Client: The target is 2,3-bisphosphoglycerate-dependent phosphoglycerate mutase from Blochmanniella pennsylvanica: MHITKLVLIRHGESQWNKENRFTGWVDVDLSEKGRSEAQCAGRILKKNGFFFNYGYTSVLKRAIHTLWIILDQLDQAWLPIEKSWRLNERHYGALQGLNKDEAIKEYGYKTIQKWRRSFNVIPPNICGGNNQFIATNDNRYANISTDELPSSESLELTLKRVIPYWNQSIIPHIKKGQTIIIVAHGNSIRAIIKFLNHLNESEIFQINVPTGVPLIYEFDKKANTVQHYYLK

The starting nanobody, numbered sequentially along its chain, is: QLQLVESGGGLVQAGGSLRLSCTASGSLFGMGWFRQGPGKEREFVAYIIVINGIPYYADSVKGRFTISRDNAKNTLYLQMNSLKSEDTAVYYCAALSVEDPQKPVWGKGTRVTVSS

A model of the two together, with the target as the first chain:
Amino acid sequence: MHITKLVLIRHGESQWNKENRFTGWVDVDLSEKGRSEAQCAGRILKKNGFFFNYGYTSVLKRAIHTLWIILDQLDQAWLPIEKSWRLNERHYGALQGLNKDEAIKEYGYKTIQKWRRSFNVIPPNICGGNNQFIATNDNRYANISTDELPSSESLELTLKRVIPYWNQSIIPHIKKGQTIIIVAHGNSIRAIIKFLNHLNESEIFQINVPTGVPLIYEFDKKANTVQHYYLK
Amino acid sequence: QLQLVESGGGLVQAGGSLRLSCTASGSLFGMGWFRQGPGKEREFVAYIIVINGIPYYADSVKGRFTISRDNAKNTLYLQMNSLKSEDTAVYYCAALSVEDPQKPVWGKGTRVTVSS
Repeated sequence: MHITKLVLIRHGESQWNKENRFTGWVDVDLSEKGRSEAQCAGRILKKNGFFFNYGYTSVLKRAIHTLWIILDQLDQAWLPIEKSWRLNERHYGALQGLNKDEAIKEYGYKTIQKWRRSFNVIPPNICGGNNQFIATNDNRYANISTDELPSSESLELTLKRVIPYWNQSIIPHIKKGQTIIIVAHGNSIRAIIKFLNHLNESEIFQINVPTGVPLIYEFDKKANTVQHYYLK
Repeated sequence: QLQLVESGGGLVQAGGSLRLSCTASGSLFGMGWFRQGPGKEREFVAYIIVINGIPYYADSVKGRFTISRDNAKNTLYLQMNSLKSEDTAVYYCAALSVEDPQKPVWGKGTRVTVSS
């Protein structure tokens, strides 16, 4: 049986993960622990004989730097990489930057859990809809239509931008038998896992996506999932 | 029920200043100012998150306008300096309640006219 492997990795710990803050689309970098997690992930992949043909990541530096560190450990700094906003973390709207403990104290645990863990609930946003003033000032999003650029997302809306990208840009490499690495974010990886494992809305929130731990998917020749497991 | 009362609009010469006020009742996630010029769509001006006071500004007003909030009075302010003719608009206060944060509540508006 011919098996094609995909590696999914949530970026290493970011500074705002360490500070327990909602991060989303704010471009916060890795903590020192997060860099160590990326190095460890790279060593584990090398030890297990991984050699990649193509890589994918978001346009946020914590994911990009995690991928770069991993590739350096693999001696594959030359690897072709595609960076896409479609792999960015879930946009948390006006929650971005708030300390989670302070938000729970102010708004209550139930309210915060509703915003974080309900499949189709959109977090609070700055009044007036999409967040155009941020996108207008950021060149990485300059070519995205205002209708497409998210300003606050439920997990459902995150899937709606991730899954088309998976189908259009990522799955073709898997169908060619290419070994692929994706470094992305907690909720964008949950979106891929939901799609690949045919999970329902309640099942997706039971998934824990640890930082810096390689998740391996194996595919047959038709690009059907054969199995998946974490690599330790 | 969340209620918003704006004040402070008026006629001012270019280069002048005005201060808008908005008093709100209820439990708020955030408050902000939007404006609608003649024949134009409503546009974002400034916004503040209640819990931590972090302000956000549209590029067109950054450096000239300052948003602030008096937590004790539950009153939002917009200090508008170095006013230009293109700042002429009806200015609306907006607020998001904690209970329904997807649906902003709007004030009636206060008119600002900047003459040359």

Consultant: All structures and outcomes here are computed, not measured.

Client: What does the nanobody swap I51V do in the first round?

Consultant: I51 rests against target loop residue L98 and helix residues E102, E106 and Y107. Valine is predicted to strengthen binding slightly and becomes the baseline. It gives up target E102 but adds a backbone hydrogen bond to Y107, perhaps because a shorter side chain lets the main chain approach.

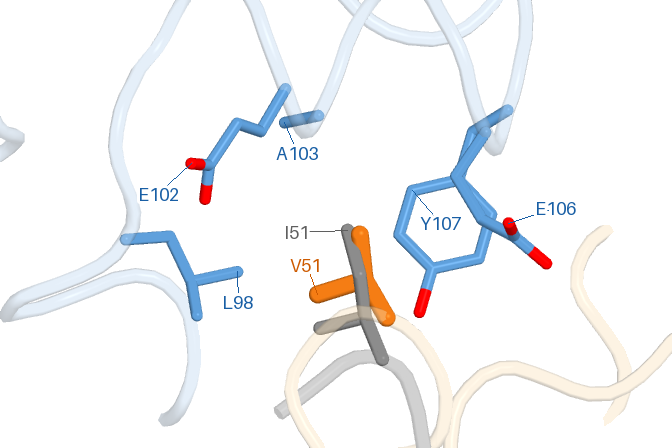
I51V beside target L98, E102, E106 and Y107, with the old side chain gray, the new one orange and target residues blue. These views use one predicted model apiece and draw its polar contacts as dashes; the description keeps to bonds found in a majority of the models.

Client: What about Y47L+V51H?

Consultant: Y47 lies against target I126, and V51 against target L98, E106 and Y107. Predicted binding is probably weaker, so the baseline stays. The nanobody shifts, with L47 adding target F133 and H51 leaving the helix for target G97 and L98. Losing the helix contact may matter, but neither swap is isolated.

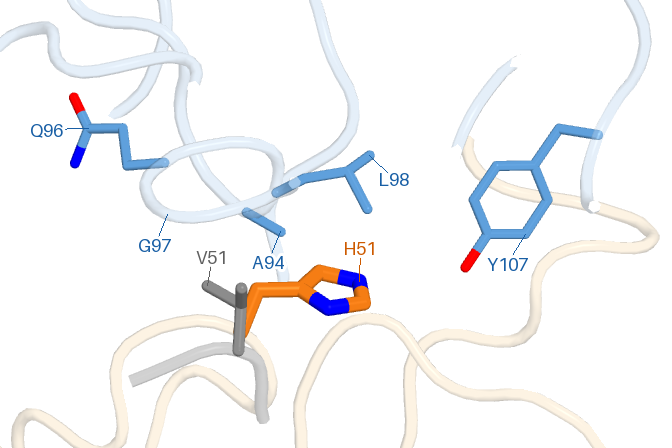
V51H near target G97, L98 and Y107, with the old binder laid onto the new pose.

Client: And I49A+N52G?

Consultant: I49 contacts target A94 and L98, while N52 only grazes that leucine. Binding is predicted to stay about level, and the pair is dropped. Both smaller residues make little contact, but in a shifted pose Y47 reaches target A94 and I54 reaches target W16, which may compensate.

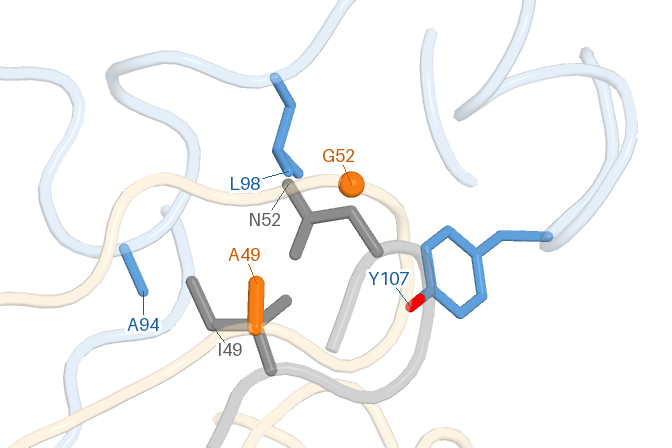
I49A+N52G near target A94, L98 and Y107.

Client: How does Q102N fare?

Consultant: Q102 leans on target I122 and hydrogen-bonds to the target backbone at I122 and P123. Predicted binding hardly changes, so glutamine stays. Asparagine keeps those bonds and adds one to target N125, but loses the packing against I122, plausibly an even trade.

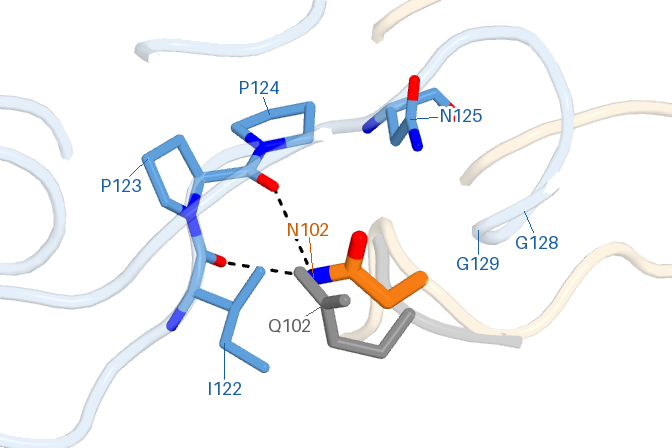
Q102N beside target I122, P123 and N125.

Client: What if it comes as L28T+Q102N?

Consultant: L28 only brushes target Y107, while Q102 holds the target loop at I122 and P123. The pair is predicted to leave binding much the same and is not kept. T28 remains peripheral, and N102 now packs and bonds at target I122 alone. That loop seems to accept either amide.

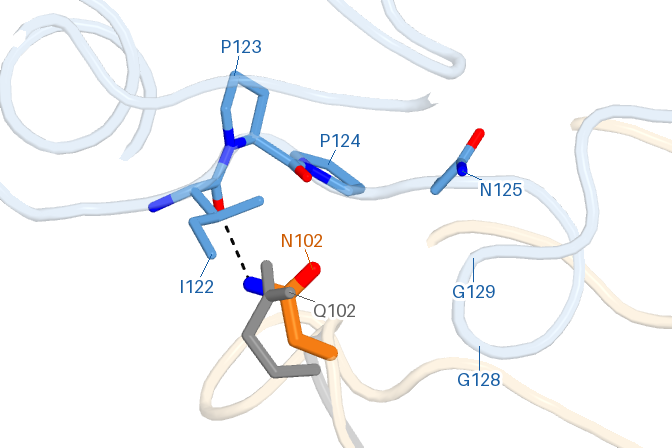
Q102N with target I122, P123 and P124.

Client: What happens with V51M+V98W?

Consultant: V51 meets target L98, E106 and Y107, and V98 meets the target's helical aromatics Y107 and W115. This round is predicted to weaken binding, so both valines remain. No reliable pose emerges. Crowding around target Y107 is conceivable, but there are no contacts to confirm it.

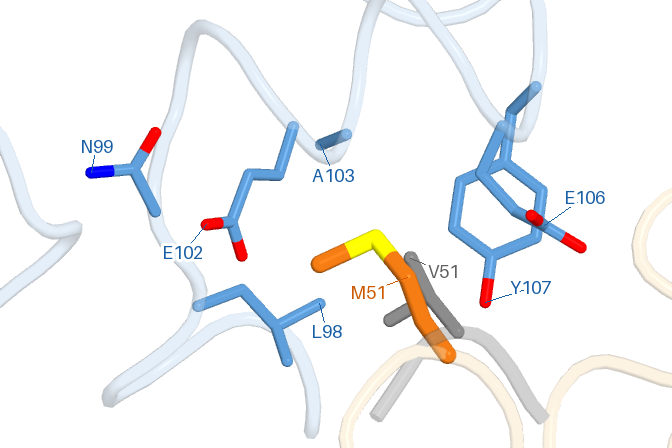
V51M near target L98, E106 and Y107.

Client: And F29W+V51L?

Consultant: F29 nestles among target A94, L95, L98, Y107, W115 and P124, and V51 shares the target's L98 and Y107. Modelled binding weakens, and the baseline stands. W29 keeps its neighbours and bonds to the backbone of target N125, while L51 spreads along the helix but loses its backbone bond. Packing by I49 on target A94 and Q102 on target I122 also disappears, so the added bulk may unsettle other contacts.

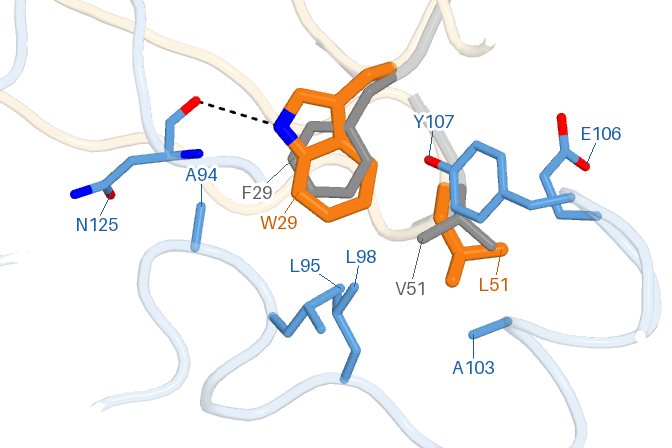
F29W+V51L among target A94, L95, L98, Y107 and N125.

Client: What does V51I+Q102N give?

Consultant: V51 has its backbone bond to target Y107, and Q102 grips target I122 and P123. No real change in binding is predicted, so neither swap is adopted. I51 trades that bond for target E102 and A103, and N102 again reaches target N125. Any advantage of valine over isoleucine appears small.

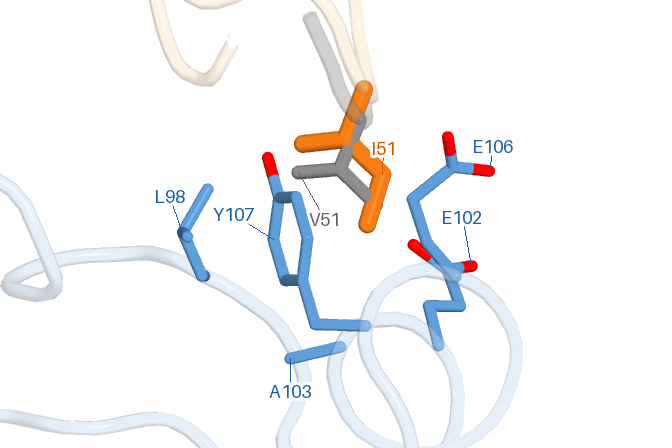
V51I beside target E102, A103, E106 and Y107.

Client: How about F29I alone?

Consultant: The F29 ring spans from target loop residues A94, L95 and L98 to Y107, W115 and P124. Isoleucine is predicted to weaken binding and is discarded. It retains the second group but loses the first, suggesting that a branched aliphatic chain cannot cover this hydrophobic patch as a flat ring does.

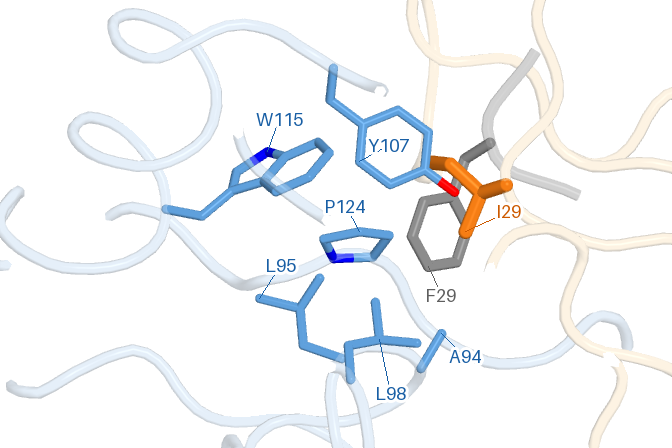
F29I among target A94, L95, L98, Y107, W115 and P124.

Client: What comes of L96N+P104L?

Consultant: L96 skims the target loop from N125 to G128, and P104 skims target C127 and G128. Together the swaps are predicted to strengthen binding, and both enter the baseline. L104 now packs against target C127, while N96 stays marginal and V51 loses its backbone bond. Leucine's longer hydrophobic reach is a plausible reason, though the credit cannot be divided.

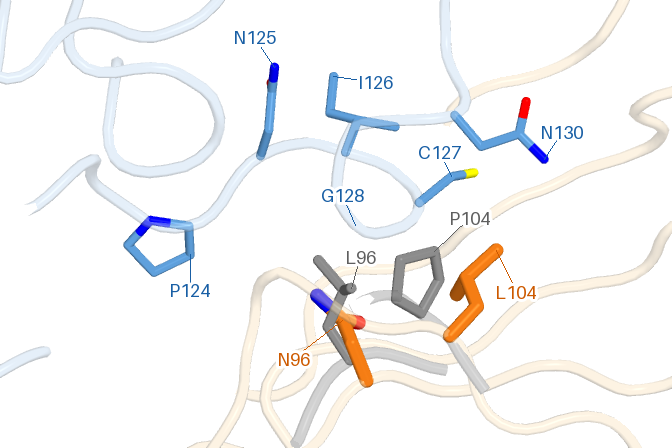
L96N+P104L beside target N125, I126, C127 and G128.

Client: And Y47H+V98Y?

Consultant: Y47 covers target I126 and C127, and V98 touches target Y107 and W115. The prediction is weaker binding, so the pair is set aside. Both new residues keep those partners, and H47 even bonds to the backbone of target C127. F44 loses target I134, but the contacts do not clearly explain the result.

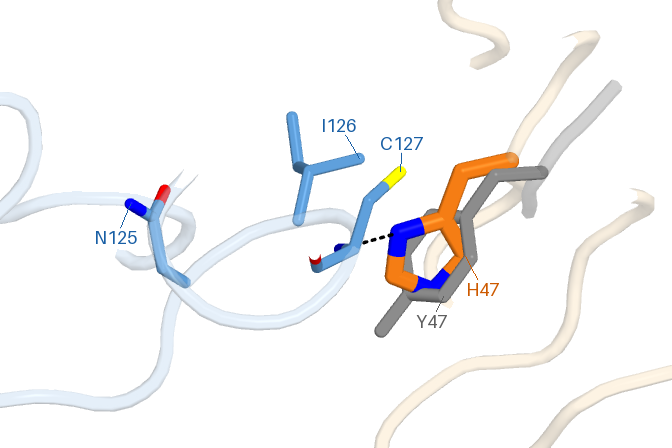
Y47H beside target N125, I126 and C127.

Client: What about V51A+Q102H?

Consultant: V51 sits against target L98, E106 and Y107, and Q102 bonds to target I122 and P123. Predicted binding strengthens, making this the baseline. A51 keeps its neighbours and regains the backbone bond to target Y107, while H102 holds only target I122. V50 gains target E106 and V98 gains target T111. Alanine may allow a closer fit against the helix, although histidine could also contribute.

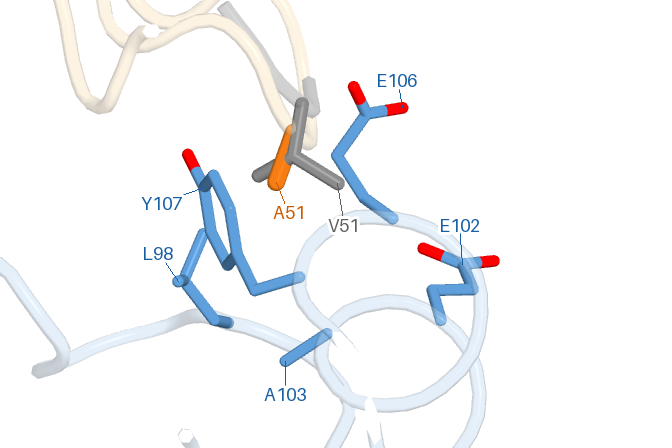
V51A near target L98, E106 and Y107.

Client: How does I49W+Y56F turn out?

Consultant: I49 touches target A94, and Y56 touches target I126, both in loops. Binding is predicted to weaken greatly, and neither swap is kept. The complex has no dependable pose to inspect. Tryptophan may be too large here, but the missing tyrosine hydroxyl could matter too.

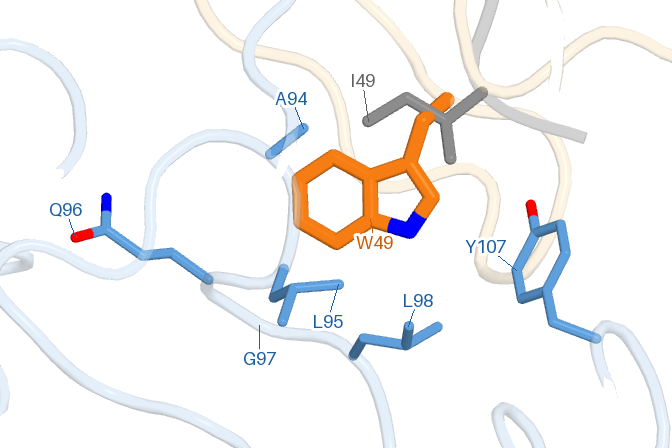
I49W near target A94, L95 and L98.

Client: And N52G+D100S?

Consultant: N52 now rests on target L98, while D100 has no consistent partner. This pair is predicted to strengthen binding and is carried forward. G52 merely grazes target E102 and S100 stays unengaged, yet I49 and I54 gain target L98, and V50 gains target Y107. Glycine's flexibility may help its neighbours settle. It brought no net gain alongside I49A, however, so it may need I49, or removing the D100 charge may be what helps.

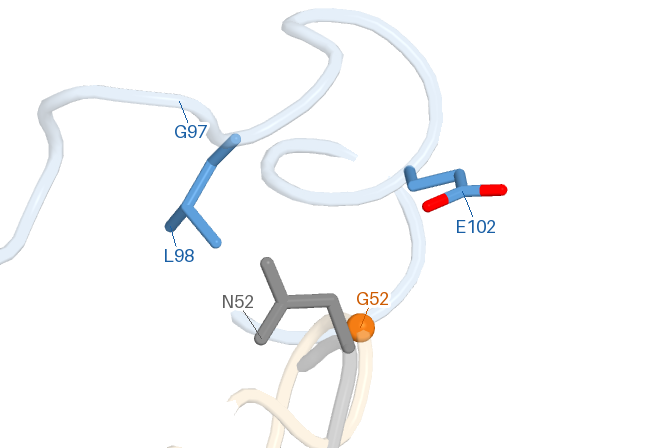
N52G near target G97, L98 and E102.

Client: What does L28S+H102A do?

Consultant: L28 lies at the fringe of target Y107, and H102 packs and hydrogen-bonds at target I122. Computed binding is about unchanged, so the baseline holds. S28 stays marginal, and A102 lets go of target I122, while Y56 gains target F133. The bond from position 102 therefore looks dispensable or easily offset.

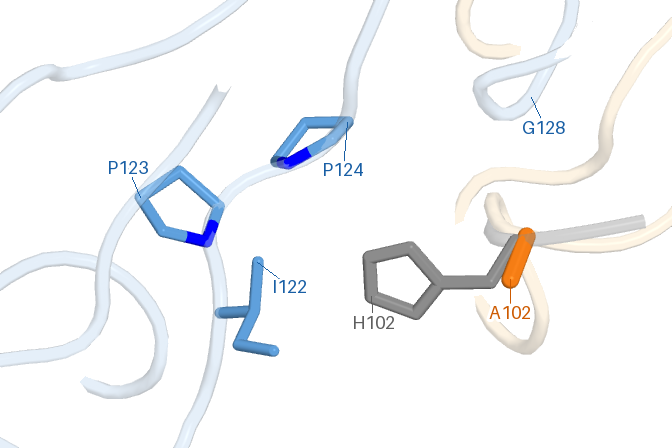
H102A near target I122, P123 and G128.

Client: What about F29L+H102V?

Consultant: F29 contacts target A94, L95, Y107, W115 and P124, and H102 holds target I122. A large weakening of binding is predicted, so both stay. In a shifted pose, L29 keeps only target P124 and its backbone bond to Y107, while V102 moves to target G128 and N130. Losing the ring is the likelier cause, since position 102 has tolerated other residues.

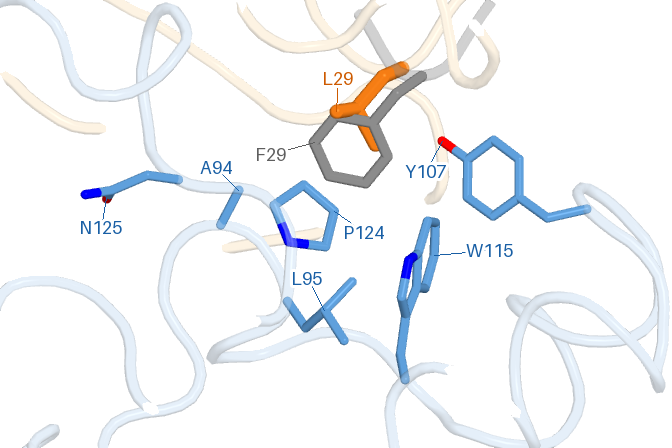
F29L among target A94, L95, Y107, W115 and P124.

Client: And I49W+V98F?

Consultant: I49 lies on target A94 and L98, and V98 on target Y107, T111 and W115. These swaps are predicted to weaken binding sharply and are dropped. No trustworthy pose results. Both rounds containing I49W end this way, hinting at limited room, though neither isolates it.

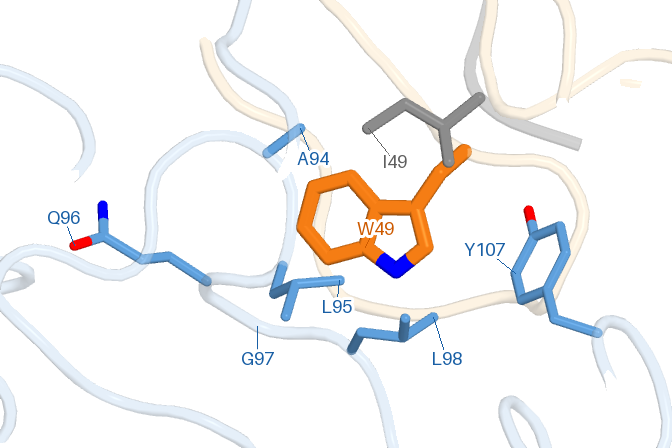
I49W beside target A94, L98 and Y107.

Client: How does F29L+K103Q fare?

Consultant: F29 bridges target A94 and L95 to Y107, W115 and P124, whereas K103 scarcely reaches target G128. Predicted binding is far weaker, leaving the baseline in place. Q103 is just as peripheral, but L29 loses target A94 and L95, and V98 loses target T111 and W115. Again the missing ring seems responsible.

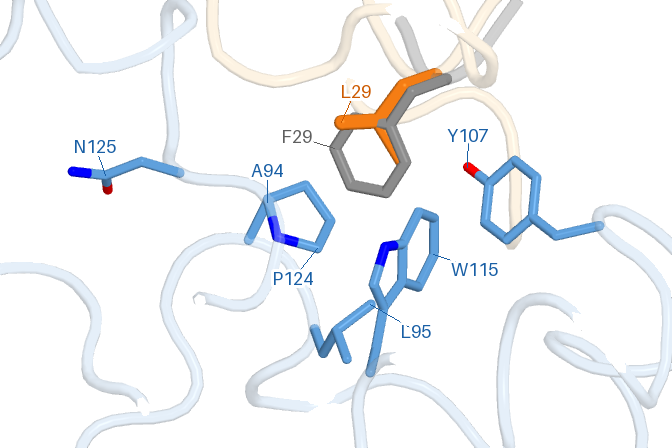
F29L with target A94, L95, Y107 and W115.

Client: And F29T?

Consultant: F29 occupies that same hydrophobic patch, with a backbone bond to target Y107. Threonine alone is predicted to weaken binding greatly and is not kept. It touches only target Y107 and P124, the bond disappears, and V50 leaves the target helix. A small polar residue apparently neither fills the site nor supports the surrounding contacts.

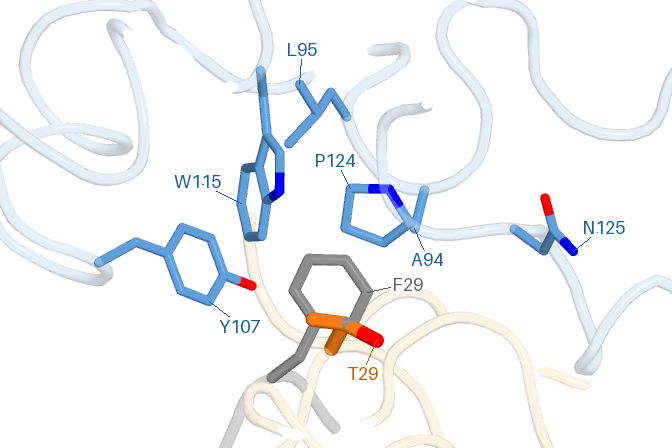
F29T among target A94, L95, Y107, W115 and P124.

Client: Which design is best overall?

Consultant: The baseline carrying I51A+N52G+L96N+D100S+Q102H+P104L is predicted to bind far more strongly than the start, with a confidently modelled interface: QLQLVESGGGLVQAGGSLRLSCTASGSLFGMGWFRQGPGKEREFVAYIIVAGGIPYYADSVKGRFTISRDNAKNTLYLQMNSLKSEDTAVYYCAANSVESPHKLVWGKGTRVTVSS

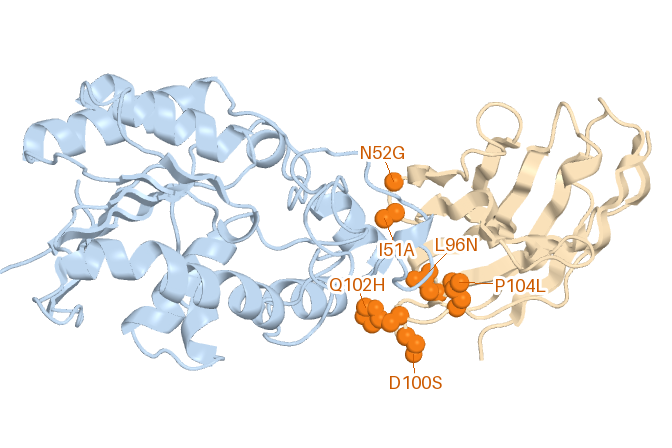
The whole final complex, with the target pale blue, the binder pale orange and side chains that differ from the start as orange spheres.

Client: So what does this target want from a binder?

Consultant: The predictions favor phenylalanine at binder position 29, joining target A94 and L95 to Y107, W115 and P124. Every smaller replacement tried weakens predicted binding, as does tryptophan when paired with V51L.

Around that ring, they favor modest aliphatic residues: I49 and I54 on target L98, V50 and A51 on target E106 and Y107, and V98 on target Y107, T111 and W115. Alanine or valine suits position 51, whose backbone can then bond to target Y107, and glycine fits beside it at 52.

Along the target's I126, C127 and F133, the favored surface is aromatic and hydrophobic, supplied by binder F34, F44, Y47, Y56 and L104. Binder positions 28 and 102 appear more forgiving.

The predictions argue against aromatics at binder positions 49 and 98, bulkier residues at 51 and replacing Y47, although that evidence comes largely from paired swaps. They also favor preserving the hydrophobic fit over collecting extra hydrogen bonds to the target's loops, which repeatedly appear without any gain in predicted binding.